The starting design is an antibody Fv that sits across a short helix and the neighbouring strands of a DUF1918 domain-containing protein from Arthrobacter. None of these binders has been made or tested; all structures and binding effects are computed.

Target sequence: MPSASTSPCRTNAPARRVRHISSIHRGDYVEARSGDHVYYRGEVRDTAPGLATLWLNDEESGMHTAVSTEDFTIWRTQR

Starting design: VH: EVTLKESGPALVKPTQTLTLTCTFSGFTEPPDQLLFGWIRQPPGKALEWLANILLGGRERYNPSLKNRLTISKDTSKNQVVLTMTNMDPVDTATYYCARVEEYGFDVWGQGTMVTVSS VL: DIQMTQSPSSLSASVGDRVTITCLASEDIDGYLAWYQQKPGKAPKLLIYAADYLESGVPSRFSGSGSGTDYTLTISSLQPEDFATYYCQQYVSSVLTFGGGTKVEIK

Computed backbone of the complex, before any changes:
């Protein structure tokens, strides 16, 4: 357990930075980060590289959420 | 029911600037999560992409029409606006706005016909 | 820019025929391809996205396939309501491009 077990340590998940949105597939589990902060985490529904956008099912809200790959870095992780 | 409705002039003279407005309503997503594009179709011809407005207000333009196009979104009015300068008779077309989703344009307006002639 | 070449530009077929429309990209688009149906006087309607996923409400006689640069739309048993023009469109590039269209005429 992370040392901050009473708080969400979303940035502590074992994750690898994805450089190219086209390498992300439906069903991949990702985090969208800005700096050290994880803004979105969830299962990818689809991507549109030409639009610099991916869509995911946000784990916290349960909502279908669009994420700009120009505003956030994308990190592949495990559920 | 989600809707998109284009409005603007039906007739424009050569060299004038065209301004088209797309009014959107009925979407459950917040307006800043909605992405839109403009597509045109000359009579009897193929579809041509013009511009998109993406997350964060990022704009993308068809480079063959670059410098003639401006797209913007006003979330307070639920509107997407396309401006096209220096109109020419070859620009005569039906102009559509559409919602961008995961895979392209999933919701389209009915289109508005714009004729460019003297 | 990625050029999208559709073939044929038009075709005539009978109700019940299997119809295949092809879309060729000038470079690899990695399955980022949509198909639209447009009936006369109407706006286009999305049929298929991601090369082979059917949009909700689209009849199962429609299917998409392909990879790399070569993609196809298939109508397994043509119906009278399938008279329309079909467009492919790539969305891998920041410059979105459509194919030239394929007009399908019944009979």
């Amino acid at each position: 357990m992370p040392s901050a077990s009473t708080s969400p340590c979303r940035t502590n998940a074992p994750a690898r930075r994805v450089r190219h949105i086209s390498s992300i597939h439906r069903g991949d589990y990702v985090e969208a980060r800005s700096g050290d902060h994880v803004y979105y985490r969830g299962e990818v529904r689809d991507t549109a590289p030409g639009l610099a956008t991916l869509w995911l099912n946000d784990e916290e809200s349960g909502m279908h959420t669009a994420v700009s790959t120009e505003d956030f870095t994308i990190w592949r992780t495990q559920r | 029911e989600v809707t998109l409705k284009e409005s603007g002039p039906a007739l424009v003279k050569p060299t004038q600037t065209l301004t088209l407005t797309c009014t959107f309503s009925g979407f459950t997503e917040p307006p800043d999560q909605l992405l839109f594009g403009w597509i045109r179709q000359p009579p009897g011809k193929a579809l041509e992409w013009l511009a998109n407005i993406l997350l964060g207000g990022r704009e993308r333009y068809n480079p063959s029409l670059k410098n003639r196009l401006t797209i913007s979104k006003d979330t307070s009015k639920n509107q997407v606006v396309l401006t096209m300068t220096n109109m020419d008779p070859v620009d005569t077309a039906t102009y559509y706005c559409a919602r961008v989703e995961e895979y392209g344009f999933d919701v389209w307006g009915q289109g508005t016909m714009v004729t460019v002639s003297s | 820019d990625i050029q999208m070449t559709q073939s044929p530009s038009s075709l005539s077929a009978s109700v019940g025929d299997r119809v295949t429309i092809t879309c060729l990209a000038s470079e690899d688009i990695d399955g980022y391809l949509a198909w639209y149906q447009q009936k006369p006087g109407k706006a286009p309607k999305l049929l298929i996205y991601a090369a082979d996923y059917l949009e909700s409400g689209v009849p199962s006689r429609f299917s998409g396939s392909g990879s790399g640069t070569d993609y196809t739309l298939t109508i397994s048993s043509l119906q009278p309501e399938d008279f329309a023009t079909y467009y492919c469109q790539q969305y891998v590039s920041s410059v979105l491009t459509f194919g030239g269209g394929t007009k399908v005429e019944i009979k």

Numbering is sequential along each chain, with no antibody scheme. Binder residues are marked heavy or light, and all others are the target's.

The light chain meets the helix at Pro49 and Gly50, while heavy Leu54 and heavy Val100 lie against Leu51. Heavy Gln33 and heavy Leu55 cover the strand from Ala66 to Ser68. Heavy Arg58 and heavy Arg60 face the acidic loop of Glu70 and Asp71, and heavy Glu101 and heavy Glu102 reach Trp55 and His64.

Step 1 makes three replacements: light p.Tyr53Arg, p.Val92Tyr and p.Leu96Phe. The predicted outcome for binding is a large improvement, and this becomes the running best. Light Tyr92 keeps the backbone hydrogen bond to Gly50 and adds contact with Pro49. Light Phe96 covers Gly50 and Leu51, where leucine only grazed Leu51, and heavy Leu35 now joins in against Leu51. Better burial of the helix probably outweighs placing light Arg53 near the like-charged Arg26, though no replacement is isolated.

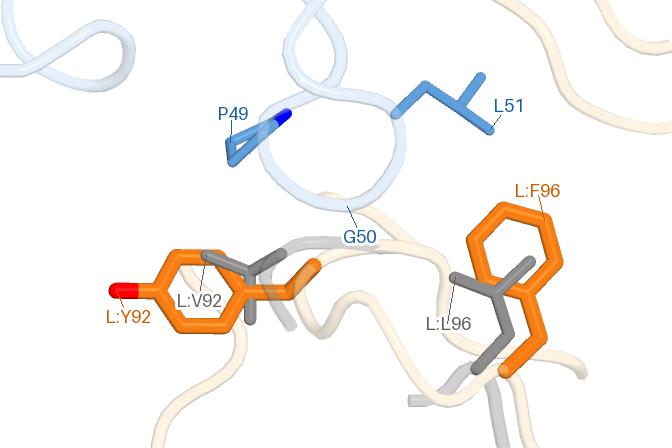
Light p.Val92Tyr and p.Leu96Phe beside Pro49, Gly50 and Leu51, with old side chains gray, new ones orange and target residues blue. Each close-up shows one of several predicted models, with close polar atoms joined by dashes; a bond that most other predictions lack is treated as absent in the text.

Upon light p.Asp30Gly in step 2, the complex is predicted to form about as readily, so the running best stands. The aspartate only brushes Ser22, and glycine, with no steady contact, apparently gives up little.

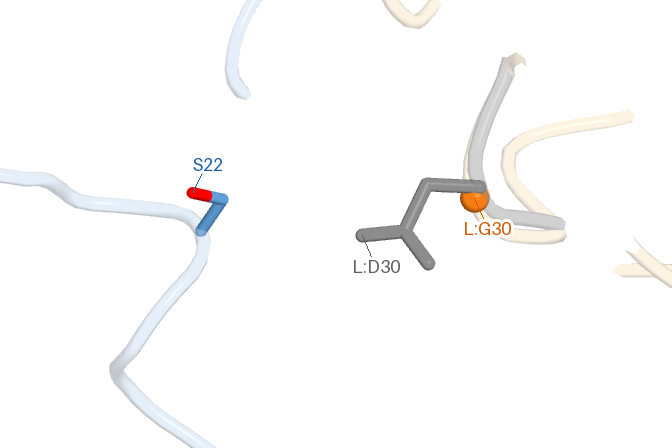
Light p.Asp30Gly near target Ser22.

In step 3, heavy p.Leu55Ala and p.Gly56Ala with light p.Ser94Asp, placed in the running best, shift predicted binding unfavorably. Heavy Ala55 no longer reaches Val67, and packing elsewhere on Ala66, Leu51 and Trp55 thins. Heavy Ala56 presses against Asp71, while light Asp94 stays at the edge of Gly50. Lost nonpolar contact is a plausible cost.

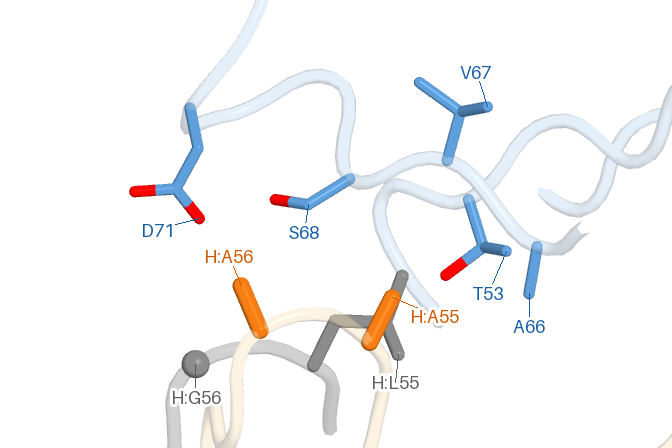
Heavy p.Leu55Ala and p.Gly56Ala with target Ala66, Val67, Ser68 and Asp71.

In step 4, heavy p.Gly56Ala with p.Arg60Phe, both within CDR-H2, disfavors modelled binding. The salt bridge to Glu70 goes, the phenylalanine finds no steady partner, and heavy Ala56 only skims Asp71. Heavy Leu35 also leaves Leu51, and light Tyr91 releases Ala48 and Gly50, suggesting a disturbance beyond the edited loop.

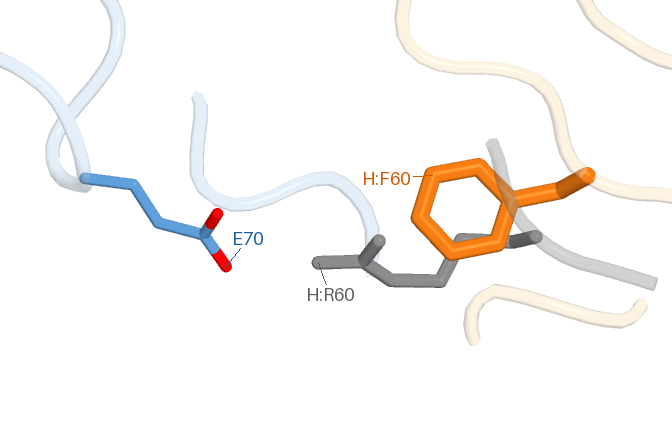
Heavy p.Arg60Phe near target Glu70.

Against the target, the heavy p.Arg60Asn form of step 5 is predicted to perform on a par with the running best, and it is not kept. Asparagine trades the Glu70 salt bridge for a hydrogen bond to the Gly50 backbone. That bridge therefore looks replaceable, and its loss alone is unlikely to explain step 4.

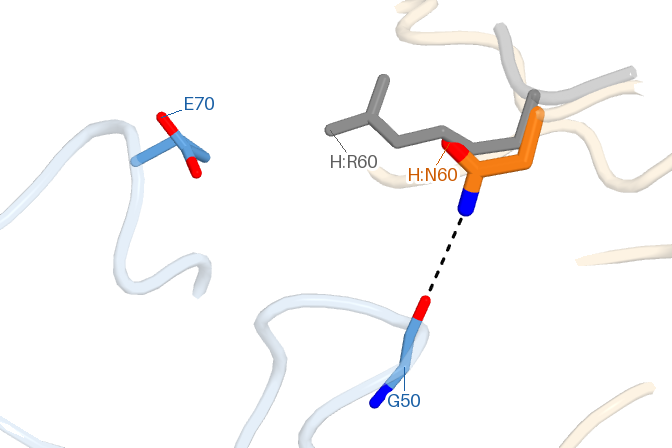
Heavy p.Arg60Asn with target Gly50 and Glu70.

Step 6 introduces heavy p.Leu35Trp and p.Glu101Val with light p.Tyr91His. The computed outcome for binding is a decline. Heavy Trp35 extends beyond Leu51 to Thr53 and Trp55, but heavy Val101 cannot keep the hydrogen bonds to Trp55 and His64, light His91 loses Ala48, and heavy Gln33 leaves Ala66. The bulky indole may gain its contacts at its neighbours' expense.

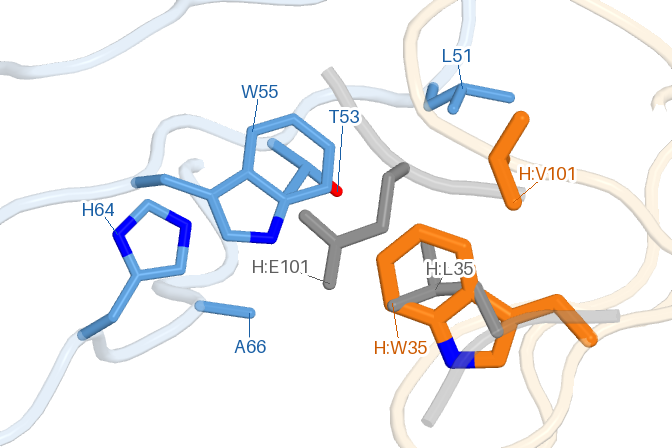
Heavy p.Leu35Trp and p.Glu101Val with target Leu51, Thr53, Trp55 and His64.

Upon heavy p.Val100Ala and light p.Ser94Leu in step 7, the complex is expected to form more readily, and both are carried forward. Light Leu94 rests on Gly50, which serine hardly reached, and the smaller heavy Ala100 still meets Leu51. Light Tyr32 gains Ser22, although heavy Glu101 loses its bond to His64. The pair may seat the helix more snugly.

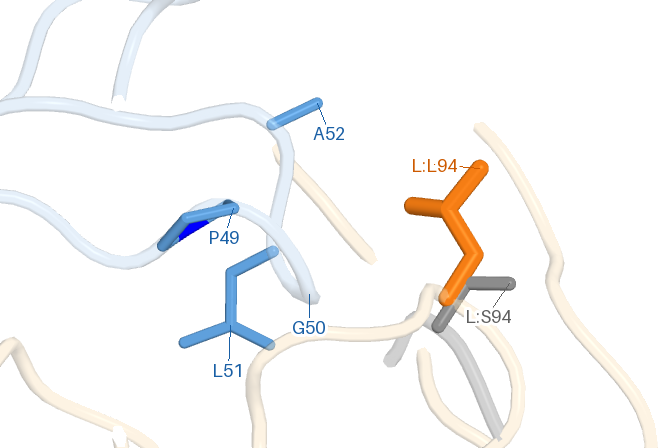
Light p.Ser94Leu beside target Pro49, Gly50, Leu51 and Ala52.

In step 8, heavy p.Arg58Tyr and p.Glu102Arg with light p.Ser93Asn shift predicted binding very unfavorably. Heavy Tyr58 offers a hydrogen bond to Asp71 in place of salt bridges to Glu70 and Asp71. Heavy Arg102 pairs with Asp46 but gives up Arg45 and His64, and light Asn93 remains peripheral. Removing a positive charge from the acidic loop is a likely contributor.

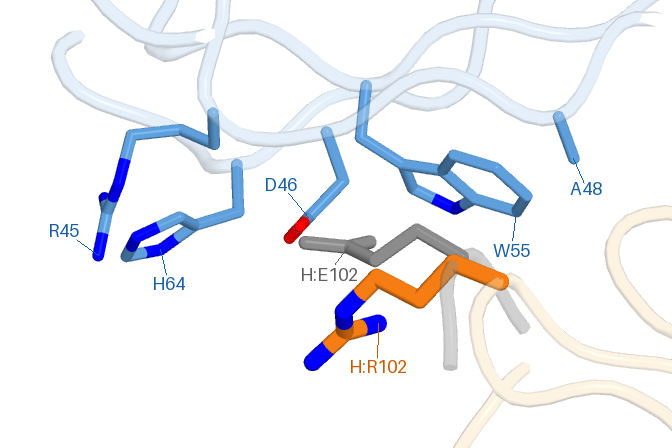
Heavy p.Glu102Arg among target Arg45, Asp46, Trp55 and His64.

In step 9, heavy p.Leu35Ser with light p.Arg53His and p.Phe96Leu strongly disfavors modelled binding. Heavy Ser35 and light Leu96 both fall short of Leu51, and light Tyr92 loses its backbone bond to Gly50. Light His53 replaces a like-charge approach to Arg26 with a hydrogen bond, which apparently cannot repay uncovering the helix.

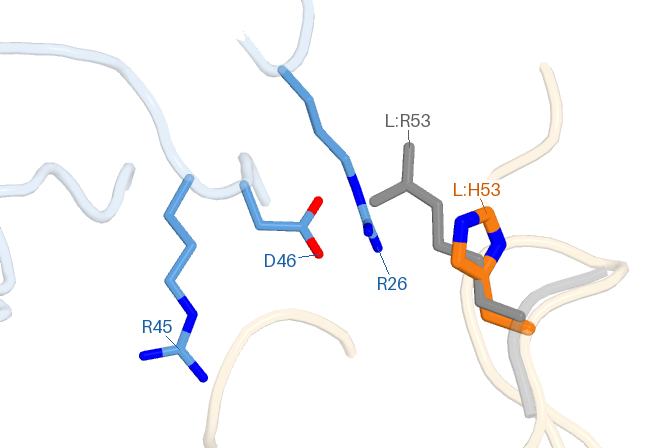
Light p.Arg53His with target Arg26, Arg45 and Asp46.

The step 10 form, with heavy p.Arg58Leu and p.Ala100Gln, is predicted to perform far worse than the running best. Leucine cannot form salt bridges with Glu70 or Asp71. Heavy Gln100 still meets Leu51, but heavy Leu35 no longer does. Lost charge pairing and a longer, polar side chain beside Leu51 could both matter.

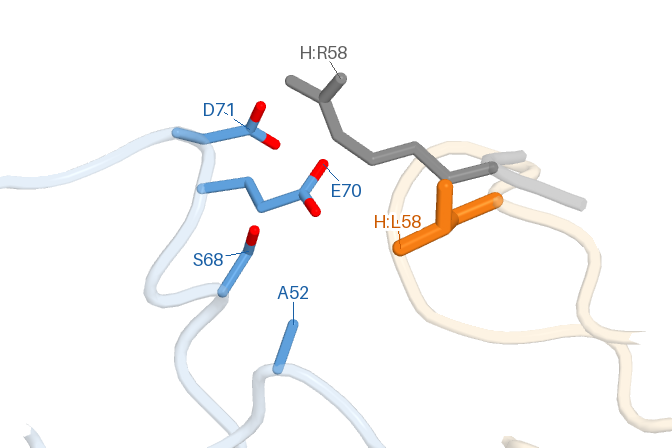
Heavy p.Arg58Leu near target Ala52, Ser68, Glu70 and Asp71.

Step 11 brings light p.Tyr32Leu and p.Ala50Thr. The expected outcome for binding is a decline. Light Leu32 keeps Pro49 but loses Ser22 and the hydrogen bond to Thr47. Light position 50 has no steady contact either way, so the missing tyrosine ring and hydroxyl are the likelier cause.

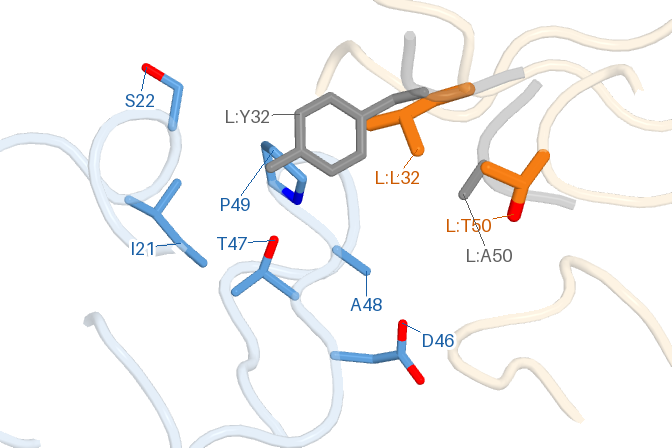
Light p.Tyr32Leu and p.Ala50Thr with target Ser22, Thr47 and Pro49.

Upon heavy p.Leu55Phe and p.Arg58Tyr with light p.Tyr92His in step 12, the complex is predicted to form much less readily. Heavy Phe55 and heavy Gln33 both lose Ala66, heavy Tyr58 again lacks the salt bridges, and light His92 drops the backbone bond to Gly50. Strand, loop and helix all suffer, so the blame cannot be apportioned.

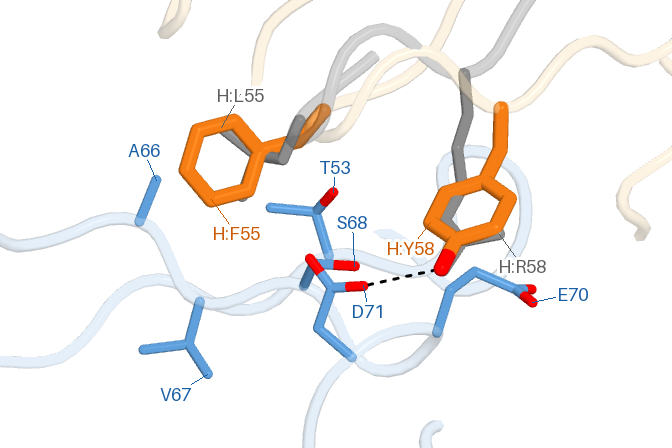
Heavy p.Leu55Phe and p.Arg58Tyr along target Ala66, Val67, Ser68, Glu70 and Asp71.

In step 13, heavy p.Glu101Ser, placed in the running best, shifts computed binding favorably and is kept. Glutamate lay against Trp55, whereas serine only grazes it and Leu51, and heavy Glu102 loses its salt bridge to Arg45. These contacts do not explain the gain. One possibility is that serine avoids the cost of partly burying an unpaired charge.

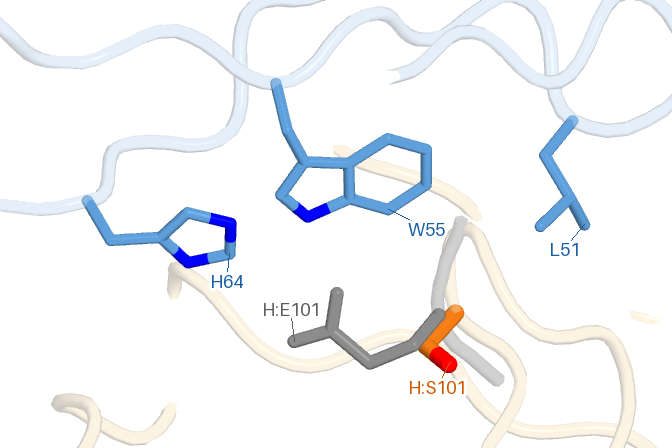
Heavy p.Glu101Ser near target Leu51, Trp55 and His64.

In step 14, heavy p.Leu35Tyr with light p.Asp30Gly and p.Tyr32Trp disfavors predicted binding. Heavy Tyr35 adds a hydrogen bond to Thr53 and light Trp32 engages Thr47 more fully, yet heavy Gln33 loses packing against Ala66 and heavy Leu55 leaves Val67. Since the glycine was neutral alone, the larger rings may be nudging the heavy chain off that strand.

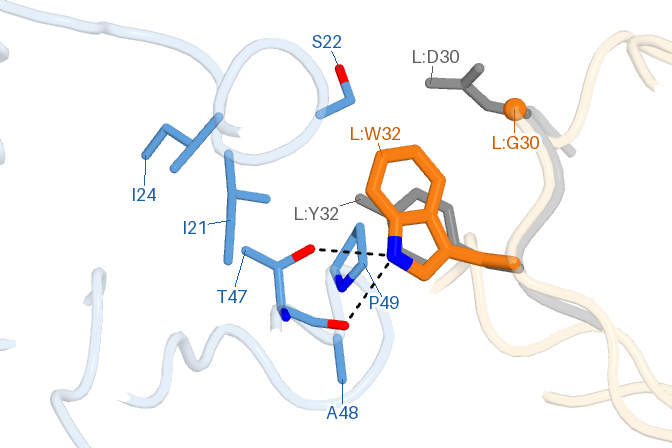
Light p.Tyr32Trp and p.Asp30Gly with target Ser22, Thr47 and Pro49.

The heavy p.Glu59Lys form of step 15 is expected to perform on a par with the running best, which stands. Neither side chain makes steady contact with the target, which probably explains why reversing the charge matters so little.

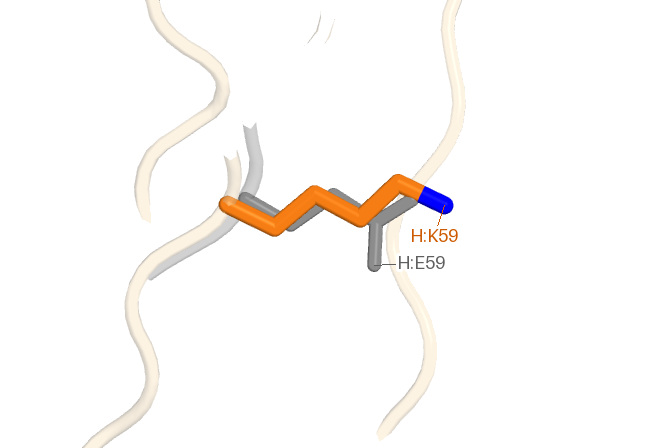
Heavy p.Glu59Lys, with no target residue close enough to draw.

Step 16 combines heavy p.Ser101Tyr with light p.Tyr32Leu and p.Leu94Ile. The predicted outcome for binding is a large decline. Heavy Tyr101 reaches Trp55 and hydrogen-bonds to His64, while heavy Glu102 loses its own bond there. Light Leu32 again forfeits Ser22 and Thr47, and light Ile94 keeps Gly50. Bulk at heavy position 101 may compound the loss of light Tyr32.

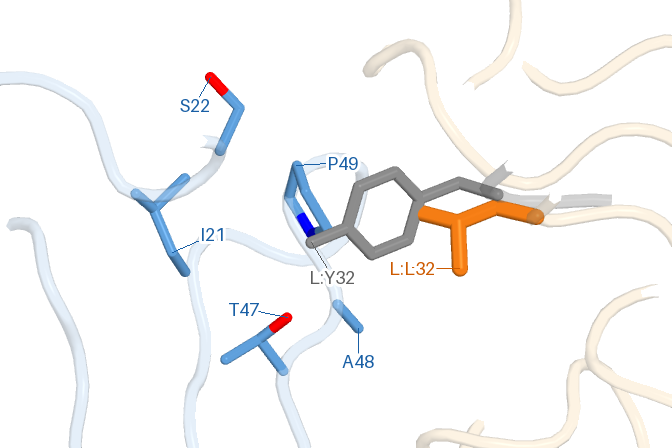
Light p.Tyr32Leu beside target Ser22, Thr47, Ala48 and Pro49.

Upon heavy p.Leu35Ile and light p.Tyr92Arg in step 17, the modelled complex forms about as readily, and neither is kept. Heavy Ile35 retains Leu51 and adds Thr53, while light Arg92 loses the backbone bond to Gly50. The effects may cancel, or both may be small.

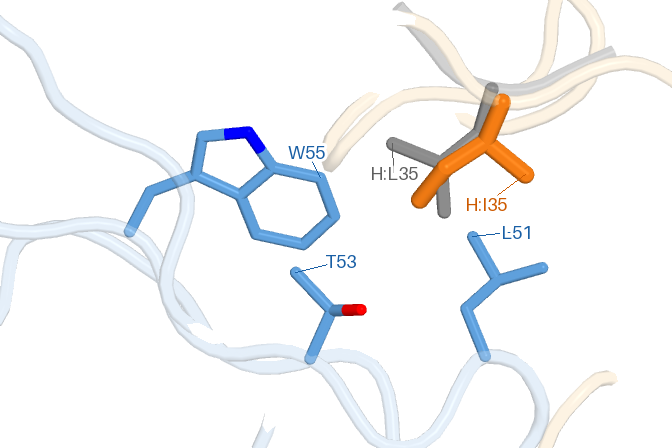
Heavy p.Leu35Ile with target Leu51, Thr53 and Trp55.

In step 18, heavy p.Tyr103Lys with light p.Ser94 restored through light p.Leu94Ser leaves predicted binding about where it was, and the running best stands. Heavy Lys103 loses a marginal contact with Asp46, and light Ser94 only skims Gly50. This cautions against crediting step 7 to the leucine alone.

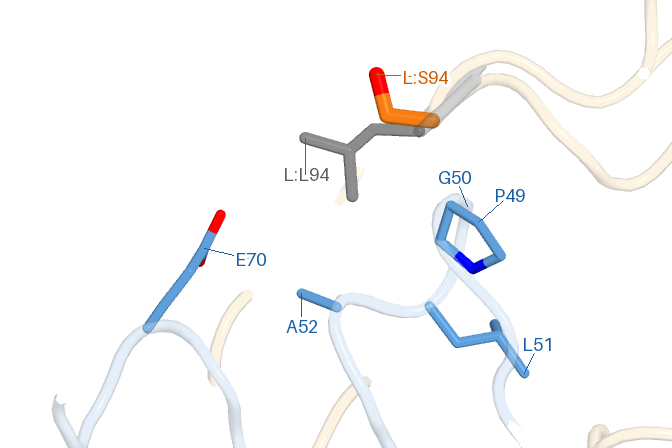
Light p.Leu94Ser near target Pro49, Gly50, Leu51 and Ala52.

The best design overall comes from step 13 and is predicted to bind far better than the start. It carries heavy p.Val100Ala and p.Glu101Ser with light p.Tyr53Arg, p.Val92Tyr, p.Ser94Leu and p.Leu96Phe.

Final design: VH: EVTLKESGPALVKPTQTLTLTCTFSGFTEPPDQLLFGWIRQPPGKALEWLANILLGGRERYNPSLKNRLTISKDTSKNQVVLTMTNMDPVDTATYYCARASEYGFDVWGQGTMVTVSS VL: DIQMTQSPSSLSASVGDRVTITCLASEDIDGYLAWYQQKPGKAPKLLIYAADRLESGVPSRFSGSGSGTDYTLTISSLQPEDFATYYCQQYYSLVFTFGGGTKVEIK

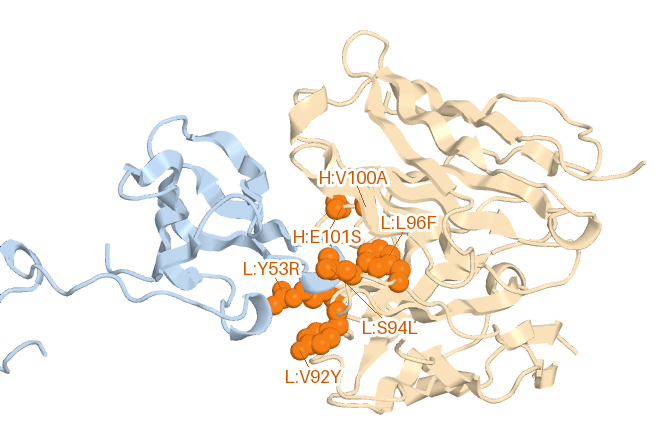
The whole final complex, with the target pale blue, the binder pale orange and side chains that differ from the start as orange spheres.

The predictions favor a close, nonpolar fit around target Gly50 and Leu51: phenylalanine at light 96, leucine or isoleucine at heavy 35 and a small side chain at heavy 100, with light Tyr91 and light Tyr92 supplying backbone hydrogen bonds. Around that core, they favor heavy Arg58 pairing with Glu70 and Asp71, heavy Gln33 and heavy Leu55 along the Ala66 strand, light Tyr32 bonding to Thr47, and heavy Glu102 at Trp55 and His64. Most of these preferences rest on combined replacements; only serine at heavy 101 improves the prediction in isolation.

Light 30 and heavy 59 tolerate the changes tried, and heavy 60 accepts asparagine. The predictions argue against uncovering Leu51, removing the charge at heavy 58, replacing light Tyr32, or putting aromatic rings at heavy 35, 55 or 101. Designs with those rings lose established contacts elsewhere, so any local gain needs weighing against the whole interface.